Reading a nanobody interface with a bacterial GIY-YIG domain-containing protein

The starting design is a 126-residue nanobody that lays its CDR3 loop along a strand of its target, a bacterial GIY-YIG domain-containing protein. All structures here are modeled, so read every effect on binding as a prediction rather than a measurement.

Target sequence: MYFLYILRSIKNGMFYIGSTNNLERRIAEHNSNRSRYTKNKGPFELSYKEEYNTNSEAKKREYYLKSLKSKKVIEKLINGPIV

Starting nanobody: EVQLVESGGGVVQPGGSLRLSCAASGFTISLSGLYWYRQAAGIERELIASIYSDGSSSYVDSVKGRFTISRDNSENTMYLQMNSLRAEDTGLYYCAKLQLERADRRVRRYRVSNVWGQGTLVTVSS

Numbering is sequential along each chain, without an antibody scheme. Binder R108, Y110 and V112 pair backbone to backbone with target E51, K49 and S47. Binder R111, A103 and R105 hydrogen-bond to the backbone of the target's C-terminal stretch. In CDR2, Y52 and S53 meet the target helix bearing E24, while framework Y37 bonds to target E45.

Each mutant is made from the current lead, initially this design, and compared with it. Its substitutions carry forward only if it takes over as the lead.

Problem: What do G33→N in CDR1 and D104→I in CDR3 do together?

Solution: Predicted affinity is far lower. Binder G33 grazes target E24 and D104 rests against target V83, but the mutant cannot be placed reliably on the target. With no new contacts to inspect, neither substitution can be singled out.

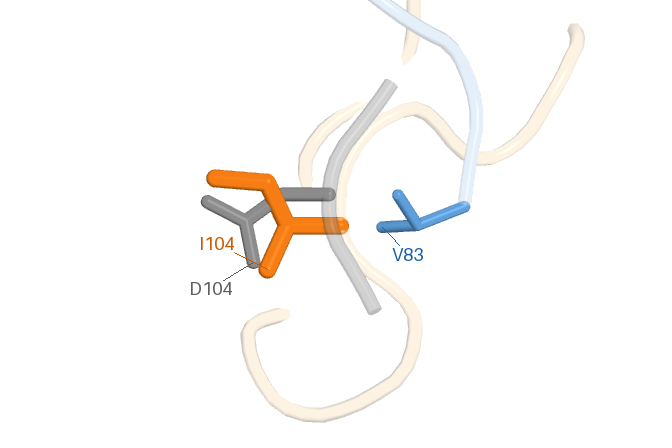
D104→I is shown near target V83, with the old side chain gray, the new one orange and the target blue. Dashes in these pictures mark polar contacts in a single prediction; the text goes by what most predictions agree on, which may be fewer bonds.

Problem: How does the CDR3 pair R102→N and D104→E fare?

Solution: It lowers predicted affinity. Binder position 102 still only brushes target I82, and E104 lies against target V83 as the aspartate does. The loop loses a positive charge, but the contacts do not explain the decline.

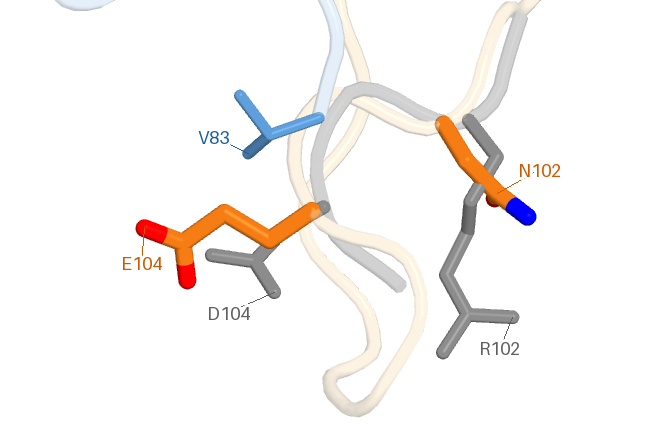
D104→E and R102→N are shown with target V83.

Problem: What follows from R111→Y alone?

Solution: Predicted affinity is much lower. In CDR3, R111 hydrogen-bonds to the backbone of target L77, I78, G80 and P81; with tyrosine, no dependable binding mode emerges. Arginine can donate to several carbonyls at once, a role that a single hydroxyl probably cannot fill.

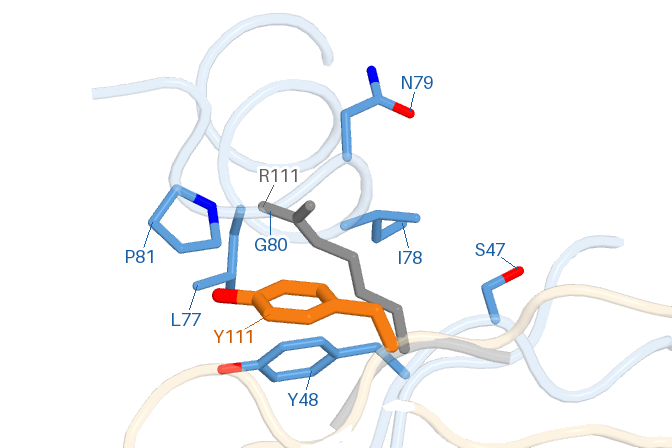
R111→Y appears among target S47, Y48 and L77 through P81.

Problem: What happens when CDR3 takes A103→M and Y110→D?

Solution: The mutant has lower predicted affinity. Binder M103 keeps its backbone bond to target V83 and adds contact with target Y48 and G80. Binder D110 forms a salt bridge with target K49, but puts a negative charge beside target E51, where the ring lies in the lead. The bonds from binder Y37 to target E45 and binder R105 to target V83 also disappear. The losses seem to outweigh the gains, though the two substitutions are not separated.

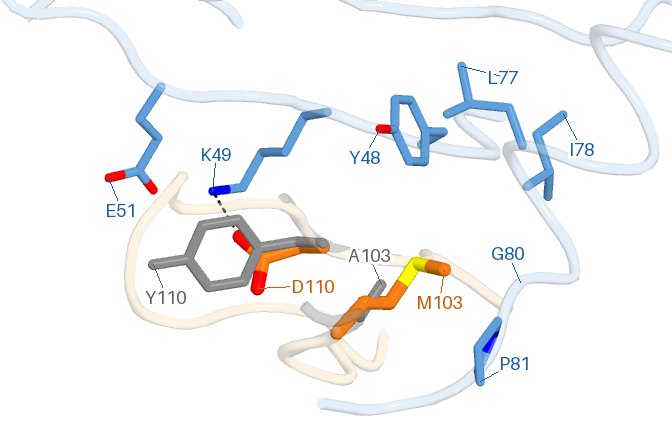
A103→M and Y110→D are drawn with target residues including Y48, K49, E51 and G80.

Problem: How does L100→Y in CDR3 affect the design?

Solution: Predicted affinity is higher, and this mutant becomes the current lead. Leucine contacts target K49, whereas tyrosine reaches both L46 and K49, suggesting that the broader ring covers the strand better. Elsewhere, binder G33 and Y52 gain hydrogen bonds to target E24 and N31, framework L47 meets target I10, and binder D54 no longer sits near the like-charged E24.

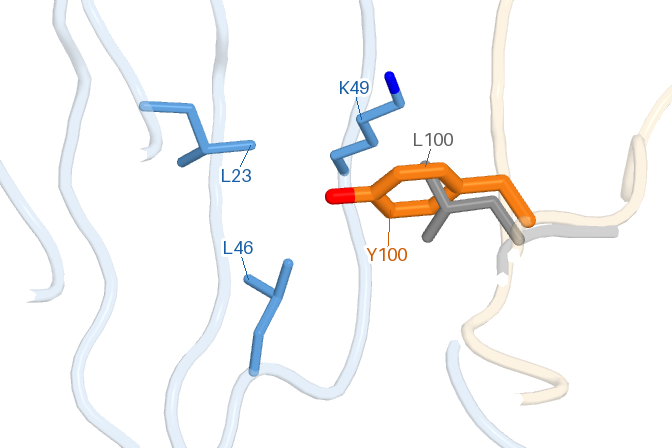
L100→Y is shown beside target L23, L46 and K49.

Problem: With Y100 in place, what do Y52→F in CDR2 and R109→N in CDR3 do?

Solution: They leave predicted affinity far lower. Lacking the hydroxyl, binder F52 loses the hydrogen bond to target N31 and lies against target E24, R25 and A28. Binder N109 still touches target Y48 and E50 and avoids repulsion from target R61, but gives up the E50 salt bridge. The nanobody also shifts, and either lost polar link could contribute.

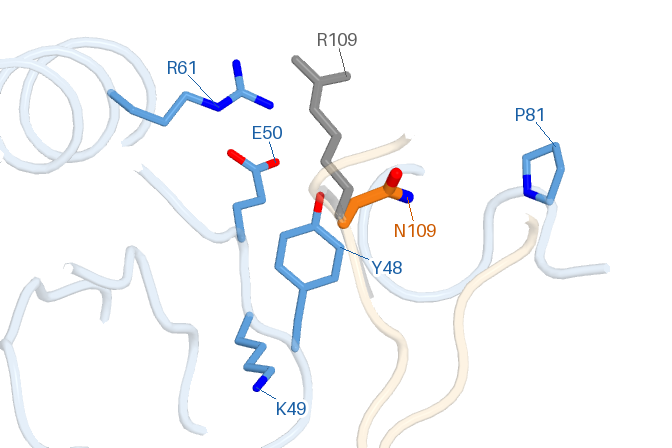
R109→N appears with target Y48, K49, E50, R61 and P81.

Problem: What is the effect of Y100→D?

Solution: Predicted affinity is lower, so Y100 stays. Aspartate trades the ring's contact with target L46 and K49 for a salt bridge to K49, and the nanobody moves, losing its Y52 bond to target N31. Covering this patch appears to be worth more than pairing with its charge.

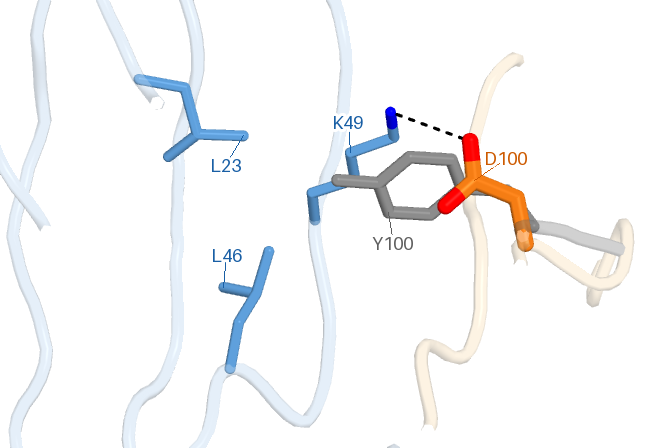
Y100→D is drawn near target L23, L46 and K49.

Problem: How does the current lead respond to Y110→N?

Solution: Its predicted affinity becomes much lower. Binder Y110 lies across target K49 and E51, while the asparagine mutant has no trustworthy placement. Asparagine could in principle make the same backbone bond to K49, so the missing ring is the likely cause.

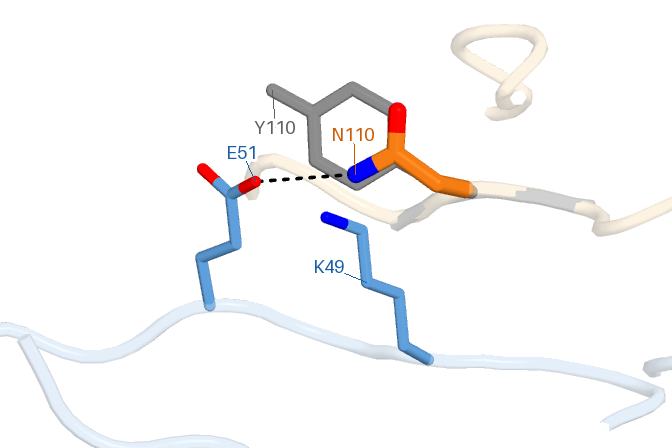
Y110→N is shown with target K49 and E51.

Problem: What comes of combining Y59→L in CDR2 with R111→Y?

Solution: Far lower predicted affinity results. Binder position 59 has no lasting target contact with either side chain. Binder Y111 leans on target Y48, G80 and P81 without arginine's hydrogen bonds, and binder A103 and R105 lose their backbone bonds to target V83. Given the earlier result for R111→Y alone, a loosened hold on the target's tail is a plausible explanation.

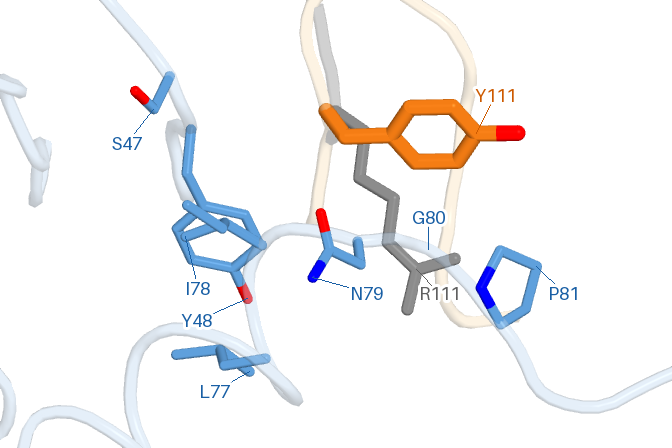
R111→Y is drawn beside target S47, Y48 and L77 through P81.

Problem: What does Y110→F do?

Solution: Predicted affinity is about unchanged, and the current lead keeps Y110. Phenylalanine preserves the backbone bond to target K49 and the contact with target K49 and E51. Set beside the asparagine result, this suggests that the ring matters and the hydroxyl is dispensable.

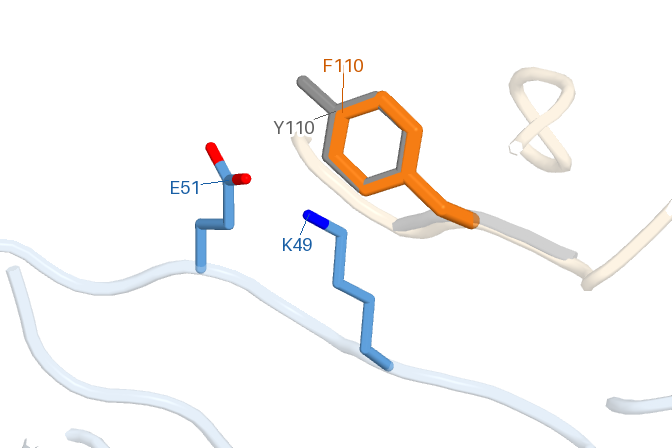
Y110→F appears next to target K49 and E51.

Problem: How do G33→P and A103→L fare together?

Solution: The pair gives higher predicted affinity, and both join Y100 in the current lead. Binder P33 rests against target E24 in place of glycine's backbone bond. Binder L103 keeps its backbone bond to target V83 and reaches target Y48, as V112 of the binder now does. Added nonpolar contact may outweigh the losses, which include binder R109's salt bridge to target E50 and binder R111's bond to target L77. Neither substitution can be credited alone.

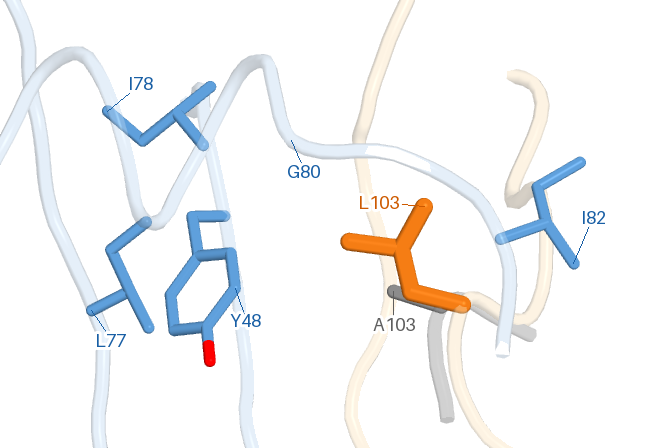
A103→L is shown among target Y48, L77, I78, G80 and I82.

Problem: What results from Y100→E with R108→Y, both in CDR3?

Solution: Predicted affinity comes out lower. Binder E100 forms a salt bridge with target K49 but leaves target L46. Binder Y108 keeps the backbone pairing with target E51 but loses contact with target M1. The result resembles that of Y100→D, although the change at 108 may share responsibility.

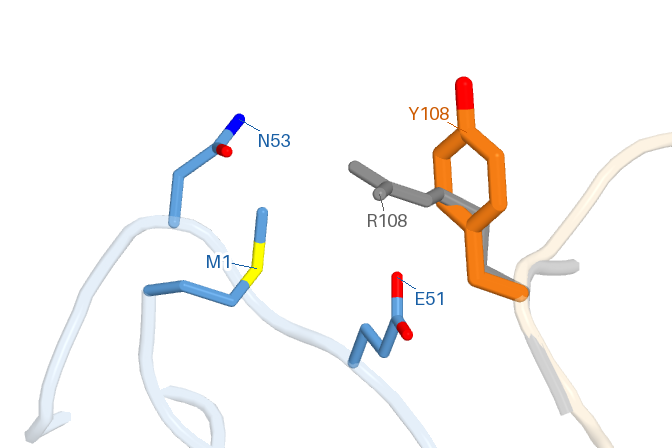
R108→Y is drawn with target M1, E51 and N53.

Problem: What happens with S58→L in CDR2 alongside R111→Y?

Solution: This mutant's predicted affinity is far lower. In the lead, binder S58 touches target N31 and R111 bonds to the backbone of target I78 and G80; the mutant's position is too uncertain to read. Losing R111 could be enough, so the effect of L58 remains unknown.

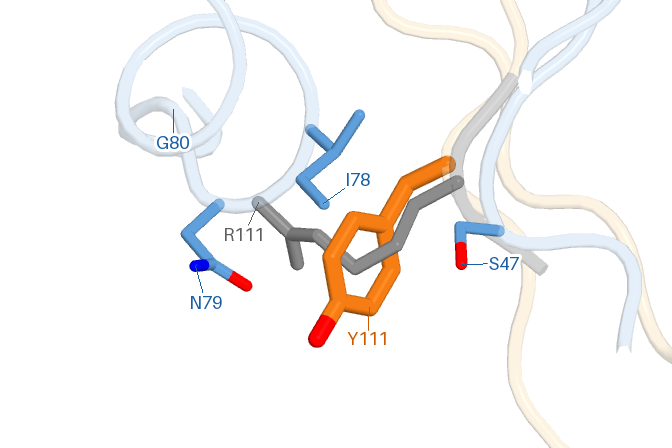
R111→Y appears near target S47, I78, N79 and G80.

Problem: What is the consequence of R102→P?

Solution: Proline lowers predicted affinity. Both side chains merely skim target I82, so direct contacts offer no explanation. Altered loop flexibility or the lost positive charge might matter; the earlier mutant carrying N102 also lacks that charge.

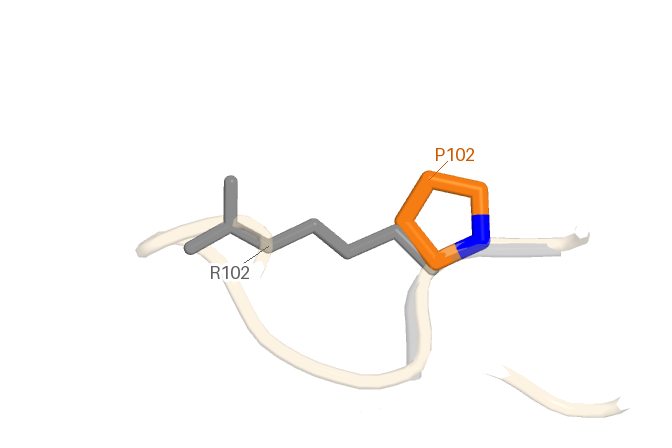
R102→P is shown with no target residue near enough to draw.

Problem: How do the neighboring substitutions R109→A and Y110→Q perform?

Solution: Predicted affinity ends up much lower. Binder A109 retains contact with target Y48 but loses target E50 and a bond to the backbone of target L77. Binder Q110 adds a hydrogen bond to target K49 but no longer covers target E51. Binder L103 and R105 also lose their backbone bonds to target V83, which suggests that the disturbance spreads along CDR3.

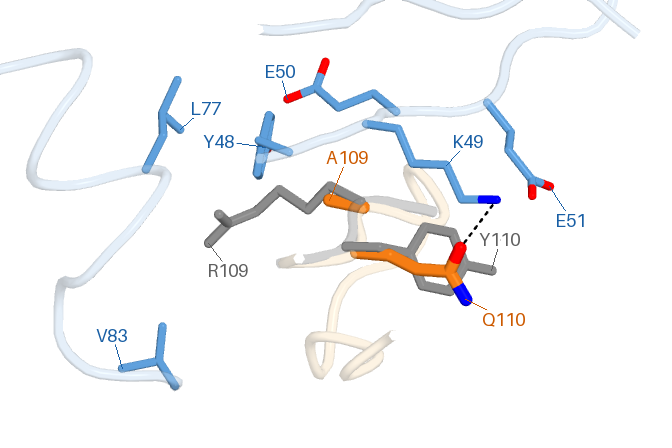
Y110→Q and R109→A are drawn with target Y48 through E51, L77 and V83.

Problem: What do Y52→W and S53→A do in CDR2?

Solution: Together they make predicted affinity far lower. Binder W52 keeps tyrosine's contacts with target E24 and A28 and adds I27. Binder A53, however, hardly reaches E24, to which serine bonds through both backbone and side chain. Those lost bonds are a likely cost, though tryptophan's bulk cannot be ruled out.

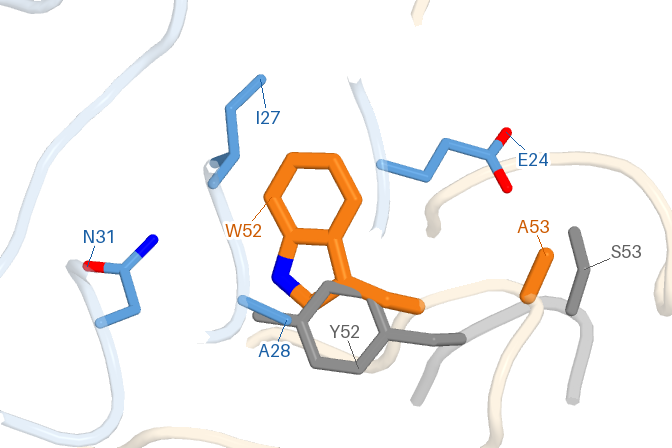
Y52→W and S53→A appear with target E24, I27, A28 and N31.

Problem: What follows from L98→N and D104→R in CDR3?

Solution: Predicted affinity is higher, and the current lead takes both. Binder position 98 only grazes target L46 before and after, while R104 settles against target V83 more fully than aspartate. Binder R109 regains its salt bridge to target E50, and binder R111 adds a bond to the backbone of target K76. Binder L103 trades its links to target Y48 and V83 for contact with I82. The longer, positive side chain may suit the target's chain end, but its contribution is not isolated.

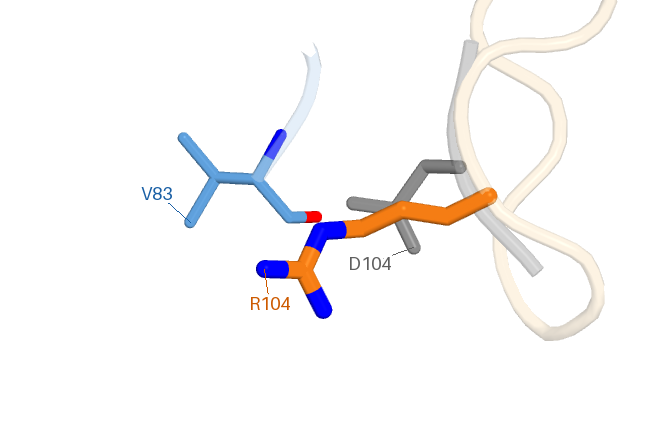
D104→R is shown beside target V83.

Problem: How does CDR2 respond to S53→D and S57→P?

Solution: The outcome is much lower predicted affinity. Binder D53 replaces serine's hydrogen bonds to target E24 with a nearby like charge. Binder P57 loses a faint contact with target S32, and binder S58 leaves target N31. Lost bonding and repulsion at E24 are plausible causes, and proline may also strain the loop.

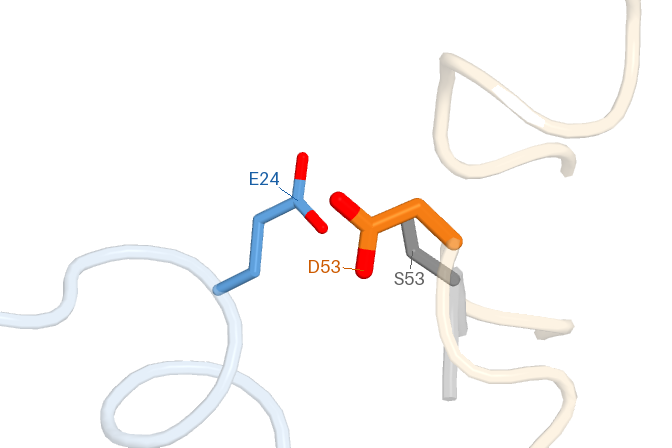
S53→D is drawn next to target E24.

The best design overall carries G33→P, L98→N, L100→Y, A103→L and D104→R. Its predicted affinity is far higher than the starting design's, and its interface is modeled with confidence.

Final nanobody: EVQLVESGGGVVQPGGSLRLSCAASGFTISLSPLYWYRQAAGIERELIASIYSDGSSSYVDSVKGRFTISRDNSENTMYLQMNSLRAEDTGLYYCAKNQYERLRRRVRRYRVSNVWGQGTLVTVSS

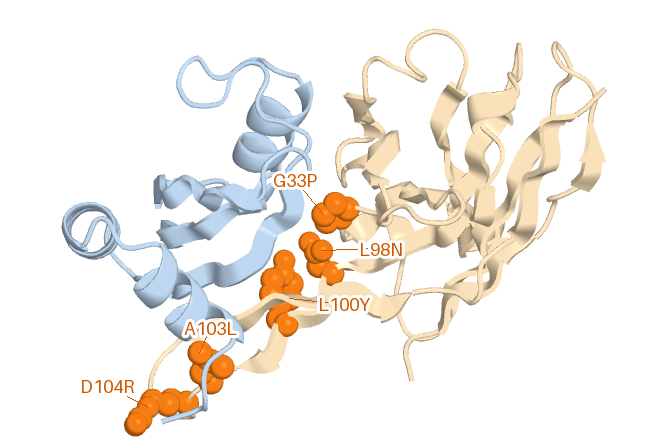
The whole final complex shows the target in pale blue and the binder in pale orange, with side chains that differ from the start as orange spheres.

For this target, the predictions favor a CDR3 that pairs its backbone with the target strand through positions 108, 110 and 112 and covers that strand with aromatic rings. Tyrosine suits binder position 100, over target L46 and K49, and either tyrosine or phenylalanine suits 110, over target K49 and E51. They favor arginine at 111 for bonding to the backbone of the target's tail, and serine at 53 for bonding to target E24. Binder Y52 on the helix and R109 opposite target E50 appear worth keeping, while framework Y37, L47 and V60 supply untested contacts around target P43 and E45. Binder P33 with L103, and N98 with R104, are supported only as pairs.

The predictions disfavor replacing the rings at 100 or 110 with acids, even when a salt bridge to target K49 forms. They also weigh against amides at 110, tyrosine at 111, and mutants that give up S53 or R102, although the latter makes little direct contact with the target.